Side-chain swaps in a minibinder against a plant protein domain

The target was an erythromycin biosynthesis protein CIII-like C-terminal domain-containing protein from fabids, possibly just one domain of it: MQNSMIPYQWLFPRCAAAIHHGGSGSTAAALHAGIPQVLCPFILDQFYWAEKMYWIGVSPEPLNRSHLIPDKLDDASISMAAKVLSRAINDALSQNIKARALEIAERISLEDGVMEAVKILKQEMNCSC

The starting binder was a 63-residue miniprotein: QIEGSFRSKSGFYAEYSRVGGRLEPTLFVERPEDDPDFLVSEDVVLEALRQFVTLARELEAAQ

Predicted complex (target, then binder):
Amino acid sequence: MQNSMIPYQWLFPRCAAAIHHGGSGSTAAALHAGIPQVLCPFILDQFYWAEKMYWIGVSPEPLNRSHLIPDKLDDASISMAAKVLSRAINDALSQNIKARALEIAERISLEDGVMEAVKILKQEMNCSC
Amino acid sequence: QIEGSFRSKSGFYAEYSRVGGRLEPTLFVERPEDDPDFLVSEDVVLEALRQFVTLARELEAAQ
Repeated sequence: MQNSMIPYQWLFPRCAAAIHHGGSGSTAAALHAGIPQVLCPFILDQFYWAEKMYWIGVSPEPLNRSHLIPDKLDDASISMAAKVLSRAINDALSQNIKARALEIAERISLEDGVMEAVKILKQEMNCSC
Repeated sequence: QIEGSFRSKSGFYAEYSRVGGRLEPTLFVERPEDDPDFLVSEDVVLEALRQFVTLARELEAAQ
């Protein structure tokens, strides 16, 4: 098996949505990409992020773990997961969710730049030479 | 931590990492840039999930 990485700079402008369990890293990556999300949480932190993303308007109502990784890997379970998941993805593709995801990404980009500049200046001022 | 990736012919890109000892996907829905009304079909999602399951089994067998 060959691991082939697609550059994020090429991939993200072409993505309509991201589907994941709601880990903090995956959630942050989708927010920075400015795309809608569908979250399928199964542990406590993931439920928090799933509720938060729905509240801020970048995802539809959360699904559950089995809709992304079925508990059984037989054809019936995978087909049921695909049915539920396709409806959630199409909900995420609504214009309101798309617009909200882009707005949040722009705000994050501006805030990160300012905070990074402050961090660099503080480090230089603490240097006693 | 991303352990691998694949791209389906039906318009999905998947990355997977190990969470709690299992490979778990993050799926990205690709779309044509000039189609704001783009929607996915159940069949496209089904194909992507089956491709992920197959690849995840191969990755676990290779360990």

At the site, the binder's third strand paired with the target strand running from A16 to H20. Its second strand lay against target I6, Y8 and L11, a loop passed target N90 and L93, and its helix covered a largely hydrophobic patch including target I78, A82 and L85. All structures and outcomes here were predicted computationally, not measured by experiment.

Each mutant was built on the incumbent, the best design up to then, and compared with it. Residues belong to the binder unless marked as the target's.

The first mutant combined Y13R and V40M. Y13 had rested on target I6 and L11, and V40 on target S86 and I89. It ranked worse. M40 kept target I89, but R13 found no steady partner and neighboring E15 lost its hydrogen bond to target Y8. A charged chain probably suited that hydrophobic spot less than a ring.

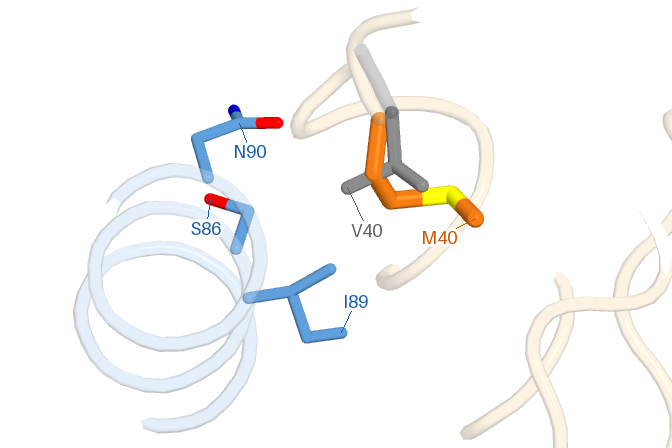
V40M near target S86, I89 and N90, with the old side chain gray, the new one orange and target residues blue. Dashes in these pictures mark polar contacts in a single prediction; only those that persist from model to model count as bonds in the text.

Next came L27T, L49K and L55I. L27 had lain against target I19 and L68, L49 against target I78, A81 and A82, and L55 had no steady contact. The calculation strongly disfavored this mutant. T27 retained the backbone pairing but lost the side-chain packing, while K49 left target I78 and hydrogen-bonded to the backbone of target H67 and L68. Those bonds probably could not repay the cost of burying a charge and removing hydrophobic surface.

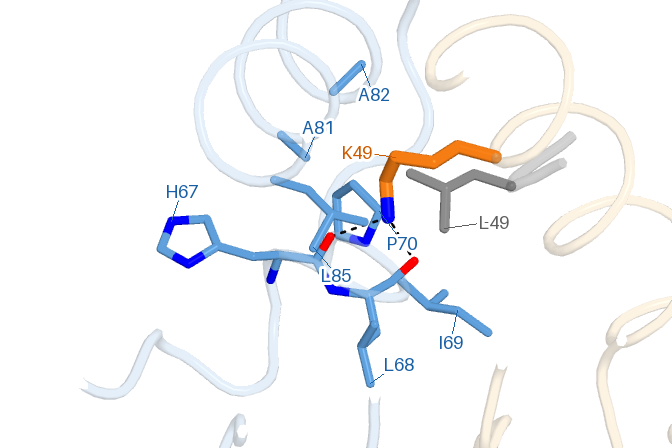
L49K among target H67, L68, A81, A82 and L85.

E15A, F28K and L39V were tried together. E15 had hydrogen-bonded to target Y8, F28 had nestled among target L11, F12, C15 and A18, and L39 had touched target N90. The mutant ranked worse. A15 lost target Y8, while V39 and K28 kept the old neighbors. Lysine can fill a nonpolar pocket with its carbon chain, but its charge may have been unwelcome there.

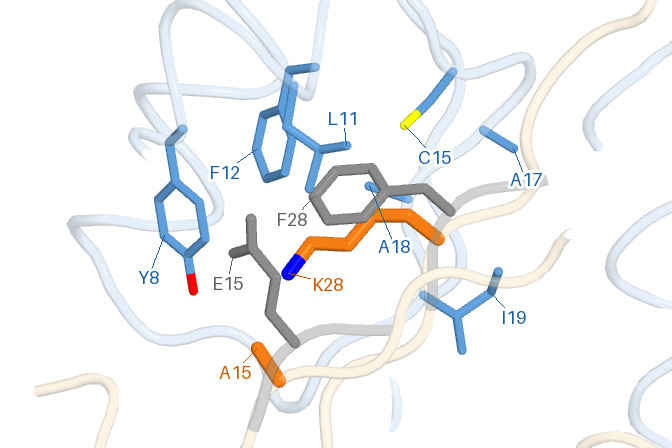
F28K and E15A with target Y8, L11, F12, C15 and A18.

Another mutant carried I2V, E3L and V53I. I2 had grazed target Y8, E3 had no steady partner, and V53 had met target L73. This one ranked better and became the incumbent. V2 and L3 made no steady contact, but I53 reached target P70 and I78 as well as L73. Its extra carbon plausibly filled spare hydrophobic space, though the swap was never tested alone.

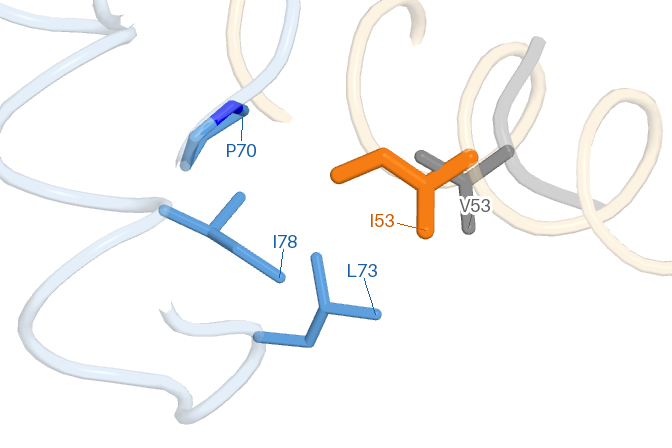
V53I beside target P70, L73 and I78.

L39E and V45A altered the residue next to target N90 and the valine seated on target A82, L85 and S86. The pair was disfavored. E39 still touched target N90, but A45 no longer reached target L85, suggesting that the smaller side chain left a gap under the helix.

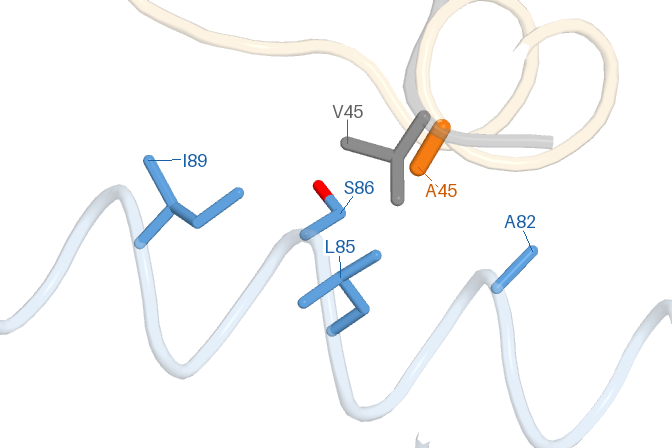
V45A facing target A82, L85, S86 and I89.

Then came R31D, L46I and R57Y. R31 had hydrogen-bonded to the backbone of target R14 and C15, L46 had covered target I78 and A82, and R57 had touched target L73. A worse ranking followed. D31 kept only the bond to target R14, I46 traded target I78 for S79, and Y57 merely brushed target D71. Any of these small losses could have mattered.

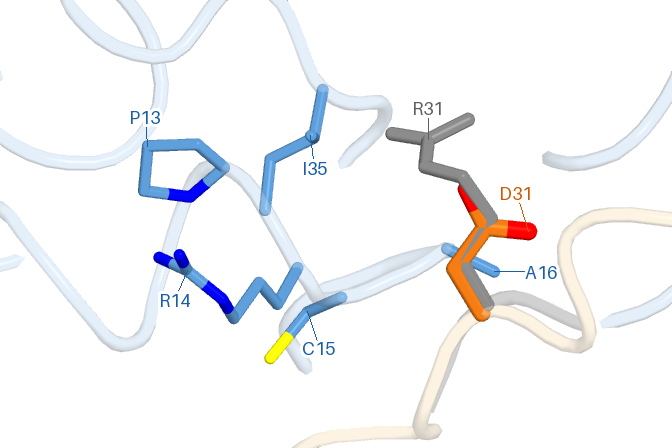
R31D near target P13, R14, C15 and A16.

P36K, L49N and R57L replaced a proline with a backbone hydrogen bond to target K98, the leucine on target A81, A82 and L85, and the arginine on target L73. The result ranked far worse. L57 held its contact, K36 lost its bond, and N49 retained only target A82. Both polar replacements of L49 had now accompanied large drops, which pointed to a need for hydrophobic bulk there.

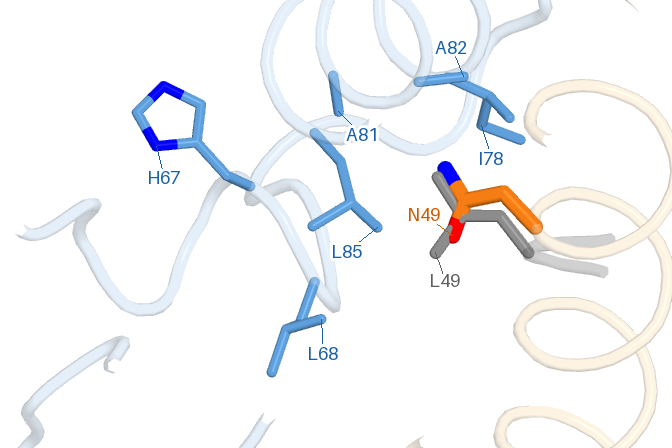
L49N among target L68, I78, A81, A82 and L85.

E30L, L39R and A56R followed. E30 had skimmed target R14, C15 and A16, L39 had touched target N90, and A56 had no steady contact. The calculation favored this mutant, and all three swaps entered the incumbent. L30 remained peripheral, R39 kept target N90, and E15 and V29 regained packing with target Y8 and A16, respectively. Yet R39 and R56 sat near like charges, target K98 and R65, so the contacts did not readily explain the gain.

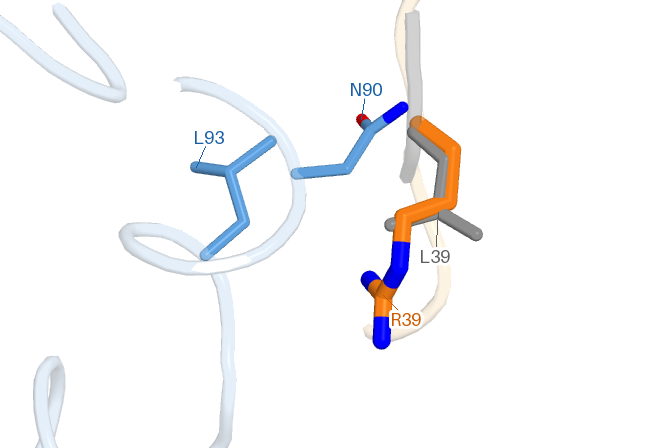
L39R beside target N90 and L93.

Y13H and R57N changed the ring on target I6 and L11 and an arginine now only grazing target L73. The ranking was essentially unchanged, so the incumbent stayed. H13 preserved both contacts, suggesting that a smaller ring could serve. N57 had no steady partner, and P36 lost its bond to target K98 without evident cost.

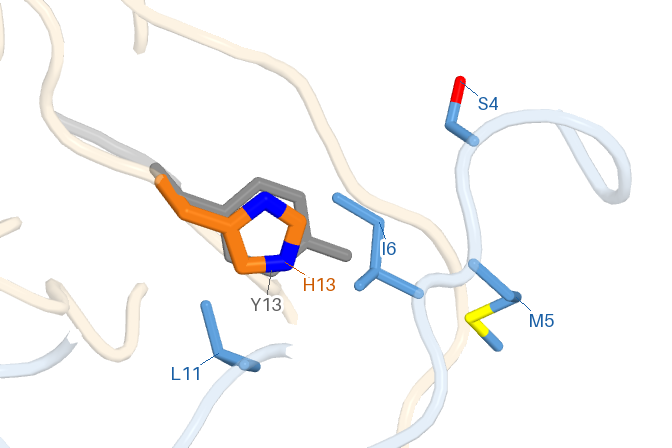
Y13H near target S4, M5, I6 and L11.

With E15L and R39M, the swaps fell on the hydrogen-bond partner of target Y8 and the arginine by target N90. This mutant ranked worse. Both new residues touched the same neighbors, but leucine could not accept a hydrogen bond from the tyrosine hydroxyl. That loss was a plausible cause, although removing R39 may also have counted.

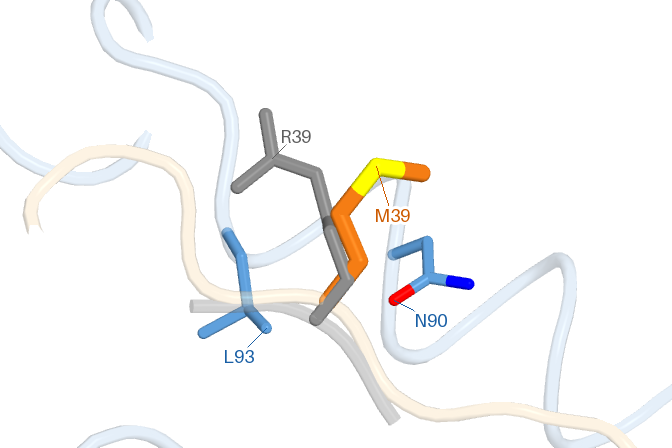
R39M beside target N90 and L93.

A14G, G20E and T54A involved little of the interface, as only G20 had even brushed the target, at F42 and I43. The calculation was about indifferent, and the swaps were dropped. None of the new residues made steady contact, as fitted positions outside the core of the site.

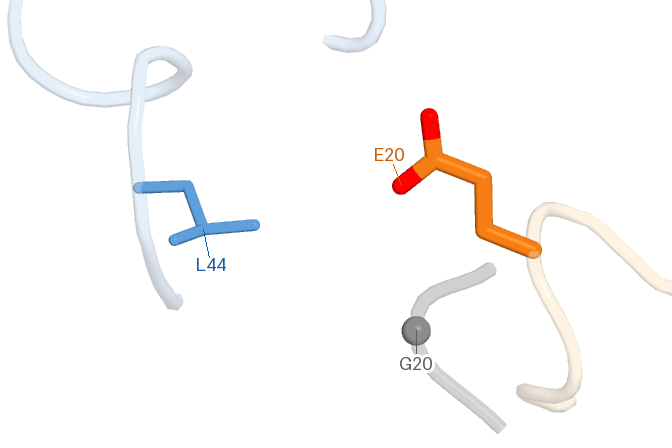
G20E near target L44, with the old binder laid onto the new pose.

L27F, R31Q and F38N came next. L27 had contacted target I19 and L68, R31 target R14, C15 and A16, and F38 target L93. The mutant ranked about level and was not kept. F27 preserved the packing that threonine had lost, so a large hydrophobic residue seemed acceptable. Q31 maintained the backbone bond to target R14, and N38 only grazed target L93.

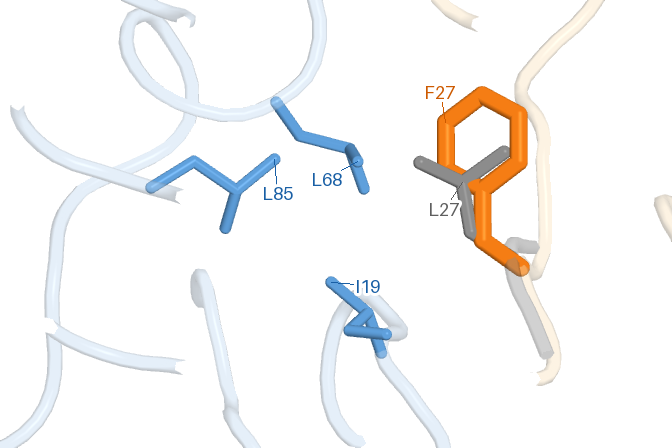
L27F with target I19, L68 and L85.

In S5L, P25L and R31V, the outgoing serine had hydrogen-bonded to the backbone of target S4, the proline had lain on target L68 and I69, and the arginine had paired with the backbone of target R14. The combination was disfavored. Both hydrogen bonds vanished, and L25 lost target I69. Proline's rigidity may also have helped shape the strand, but the causes could not be separated.

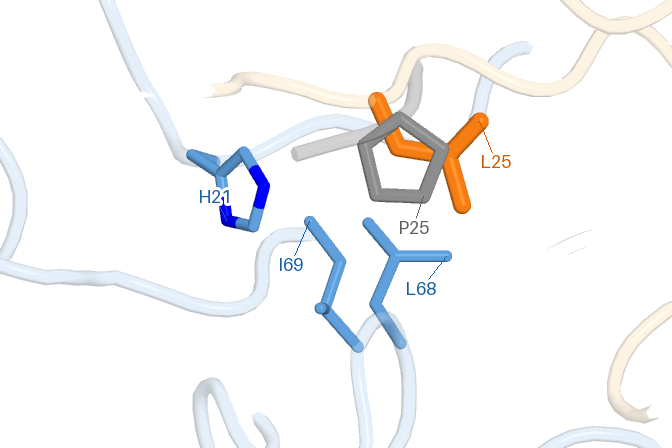
P25L near target H21, L68 and I69.

G20E returned alongside V44A; the glycine had skimmed target F42 and I43, and the valine had no steady partner. The ranking hardly moved, and the incumbent stood. Neither new residue engaged the target. E24 lost its hydrogen bond to target H21, which therefore looked dispensable.

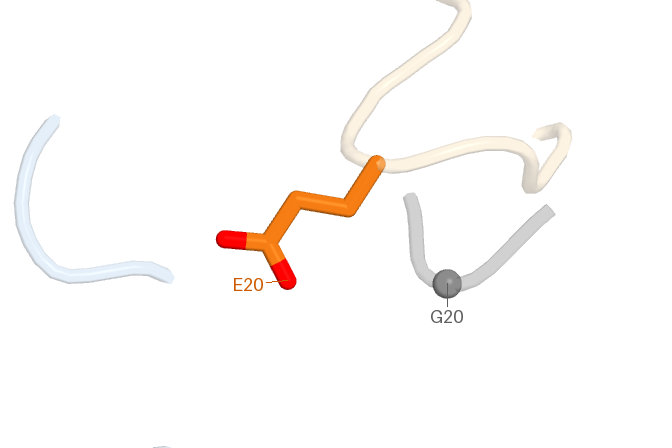
G20E with the old binder laid onto the new pose, and no target residue near enough to draw.

Y13L, R31K and P36F replaced the ring on target I6 and L11, the arginine along target R14 to A16, and the proline bonded to target K98. The mutant ranked worse. K31 added a hydrogen bond to the backbone of target P13, but L13 lost target I6 and F36 made no steady contact. Leucine perhaps covered the patch less fully than a flat ring.

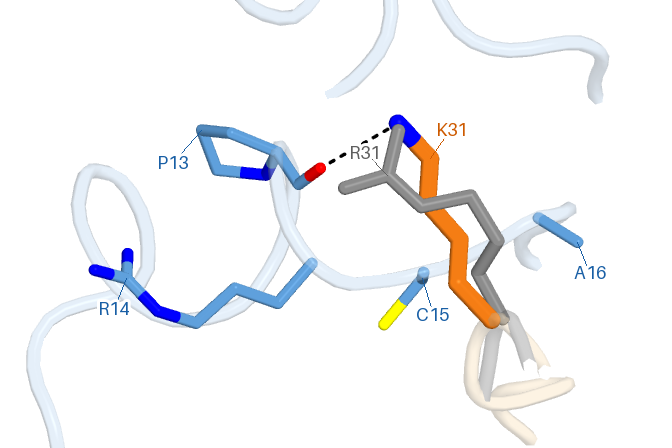
R31K along target P13, R14, C15 and A16.

Y13F, E24L and T26V each removed a polar group. Y13 had covered target I6 and L11, E24 had a hydrogen bond to target H21 and a salt bridge to target R65, and T26 had touched target H20. The calculation disfavored the set. F13 and V26 kept their neighbors, whereas L24 touched target H21 and F42 without either polar link. Losing the acid near target R65 was one possible cause.

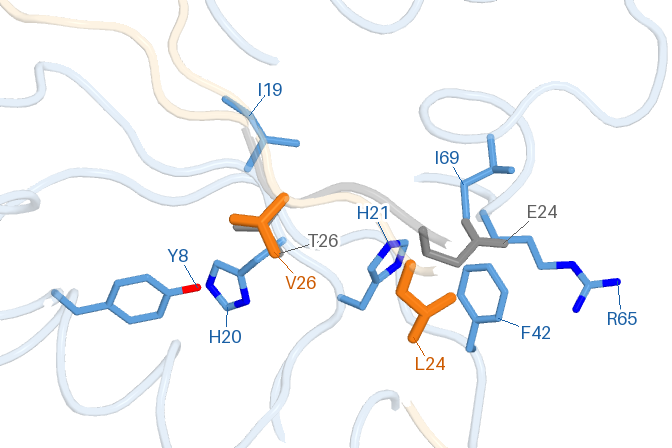
E24L and T26V with target H20, H21, F42, R65 and I69.

G20E was then paired with F52S. G20 had lightly touched target F42 and I43, and F52 had leaned on target I69. This mutant ranked better and took over as incumbent. E20 just brushed target I43 and S52 had no steady contact, but R56 now met target I69 and L49 regained target L85. Since G20E had appeared in two neutral mutants, F52S was the likelier contributor, perhaps by letting the helix settle closer.

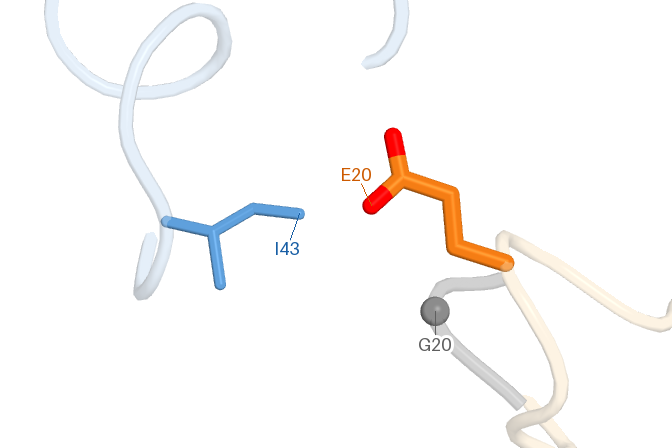
G20E beside target I43, with the old binder laid onto the new pose.

E15D, E24Q and F28K changed the glutamate bonded to target Y8, the glutamate against target H21, and the ring among target L11, F12, C15 and A18. The mutant ranked far worse. Q24 gained hydrogen bonds to target H21 and Q46, but D15 lost target Y8 and K28 kept only target F12 and C15. Aspartate was probably too short, and lysine again a poor substitute for the ring.

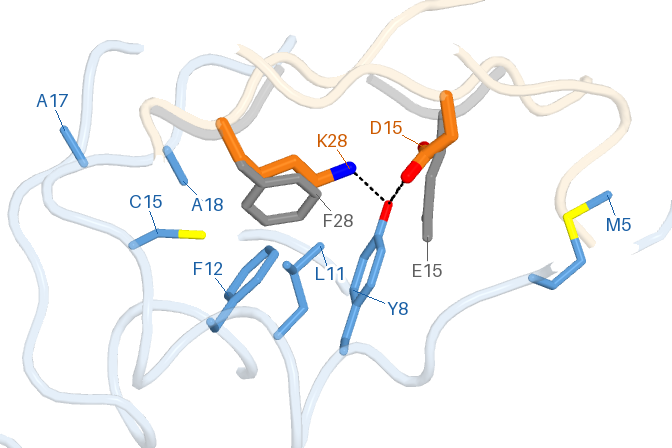
F28K and E15D with target Y8, L11, F12, C15 and A18.

The best design overall carried I2V, E3L, G20E, E30L, L39R, F52S, V53I and A56R. It ranked far better than the start, with a confidently predicted interface: QVLGSFRSKSGFYAEYSRVEGRLEPTLFVLRPEDDPDFRVSEDVVLEALRQSITLRRELEAAQ

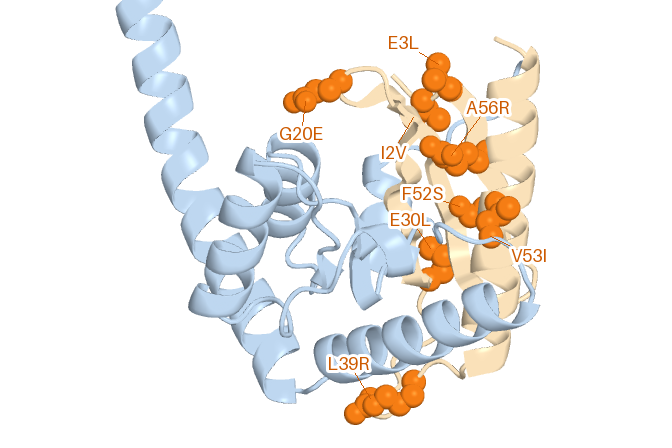
The whole final complex, with the target pale blue, the binder pale orange and side chains that differ from the start as orange spheres.

For this target, the predictions favored backbone pairing through L27, V29 and R31, flanked by hydrophobic side chains: leucine or phenylalanine at 27, phenylalanine at 28, and a ring such as tyrosine or histidine at 13. Glutamate at 15 had the reach and polarity for target Y8. Along the helix, the favored pattern was V45, L46, L49 and I53 against the surface from target P70 to L85, with a small residue at 52 and R50 paired with target D75. Arginine at 39 was in the favored designs, for unclear reasons.

Because swaps came in groups, these preferences remained inferences. The calculation argued most strongly against polar residues at 49, and also against lysine at 28, shrinking 27 or 45, and giving up E15. New hydrogen bonds did not rescue mutants that sacrificed hydrophobic packing.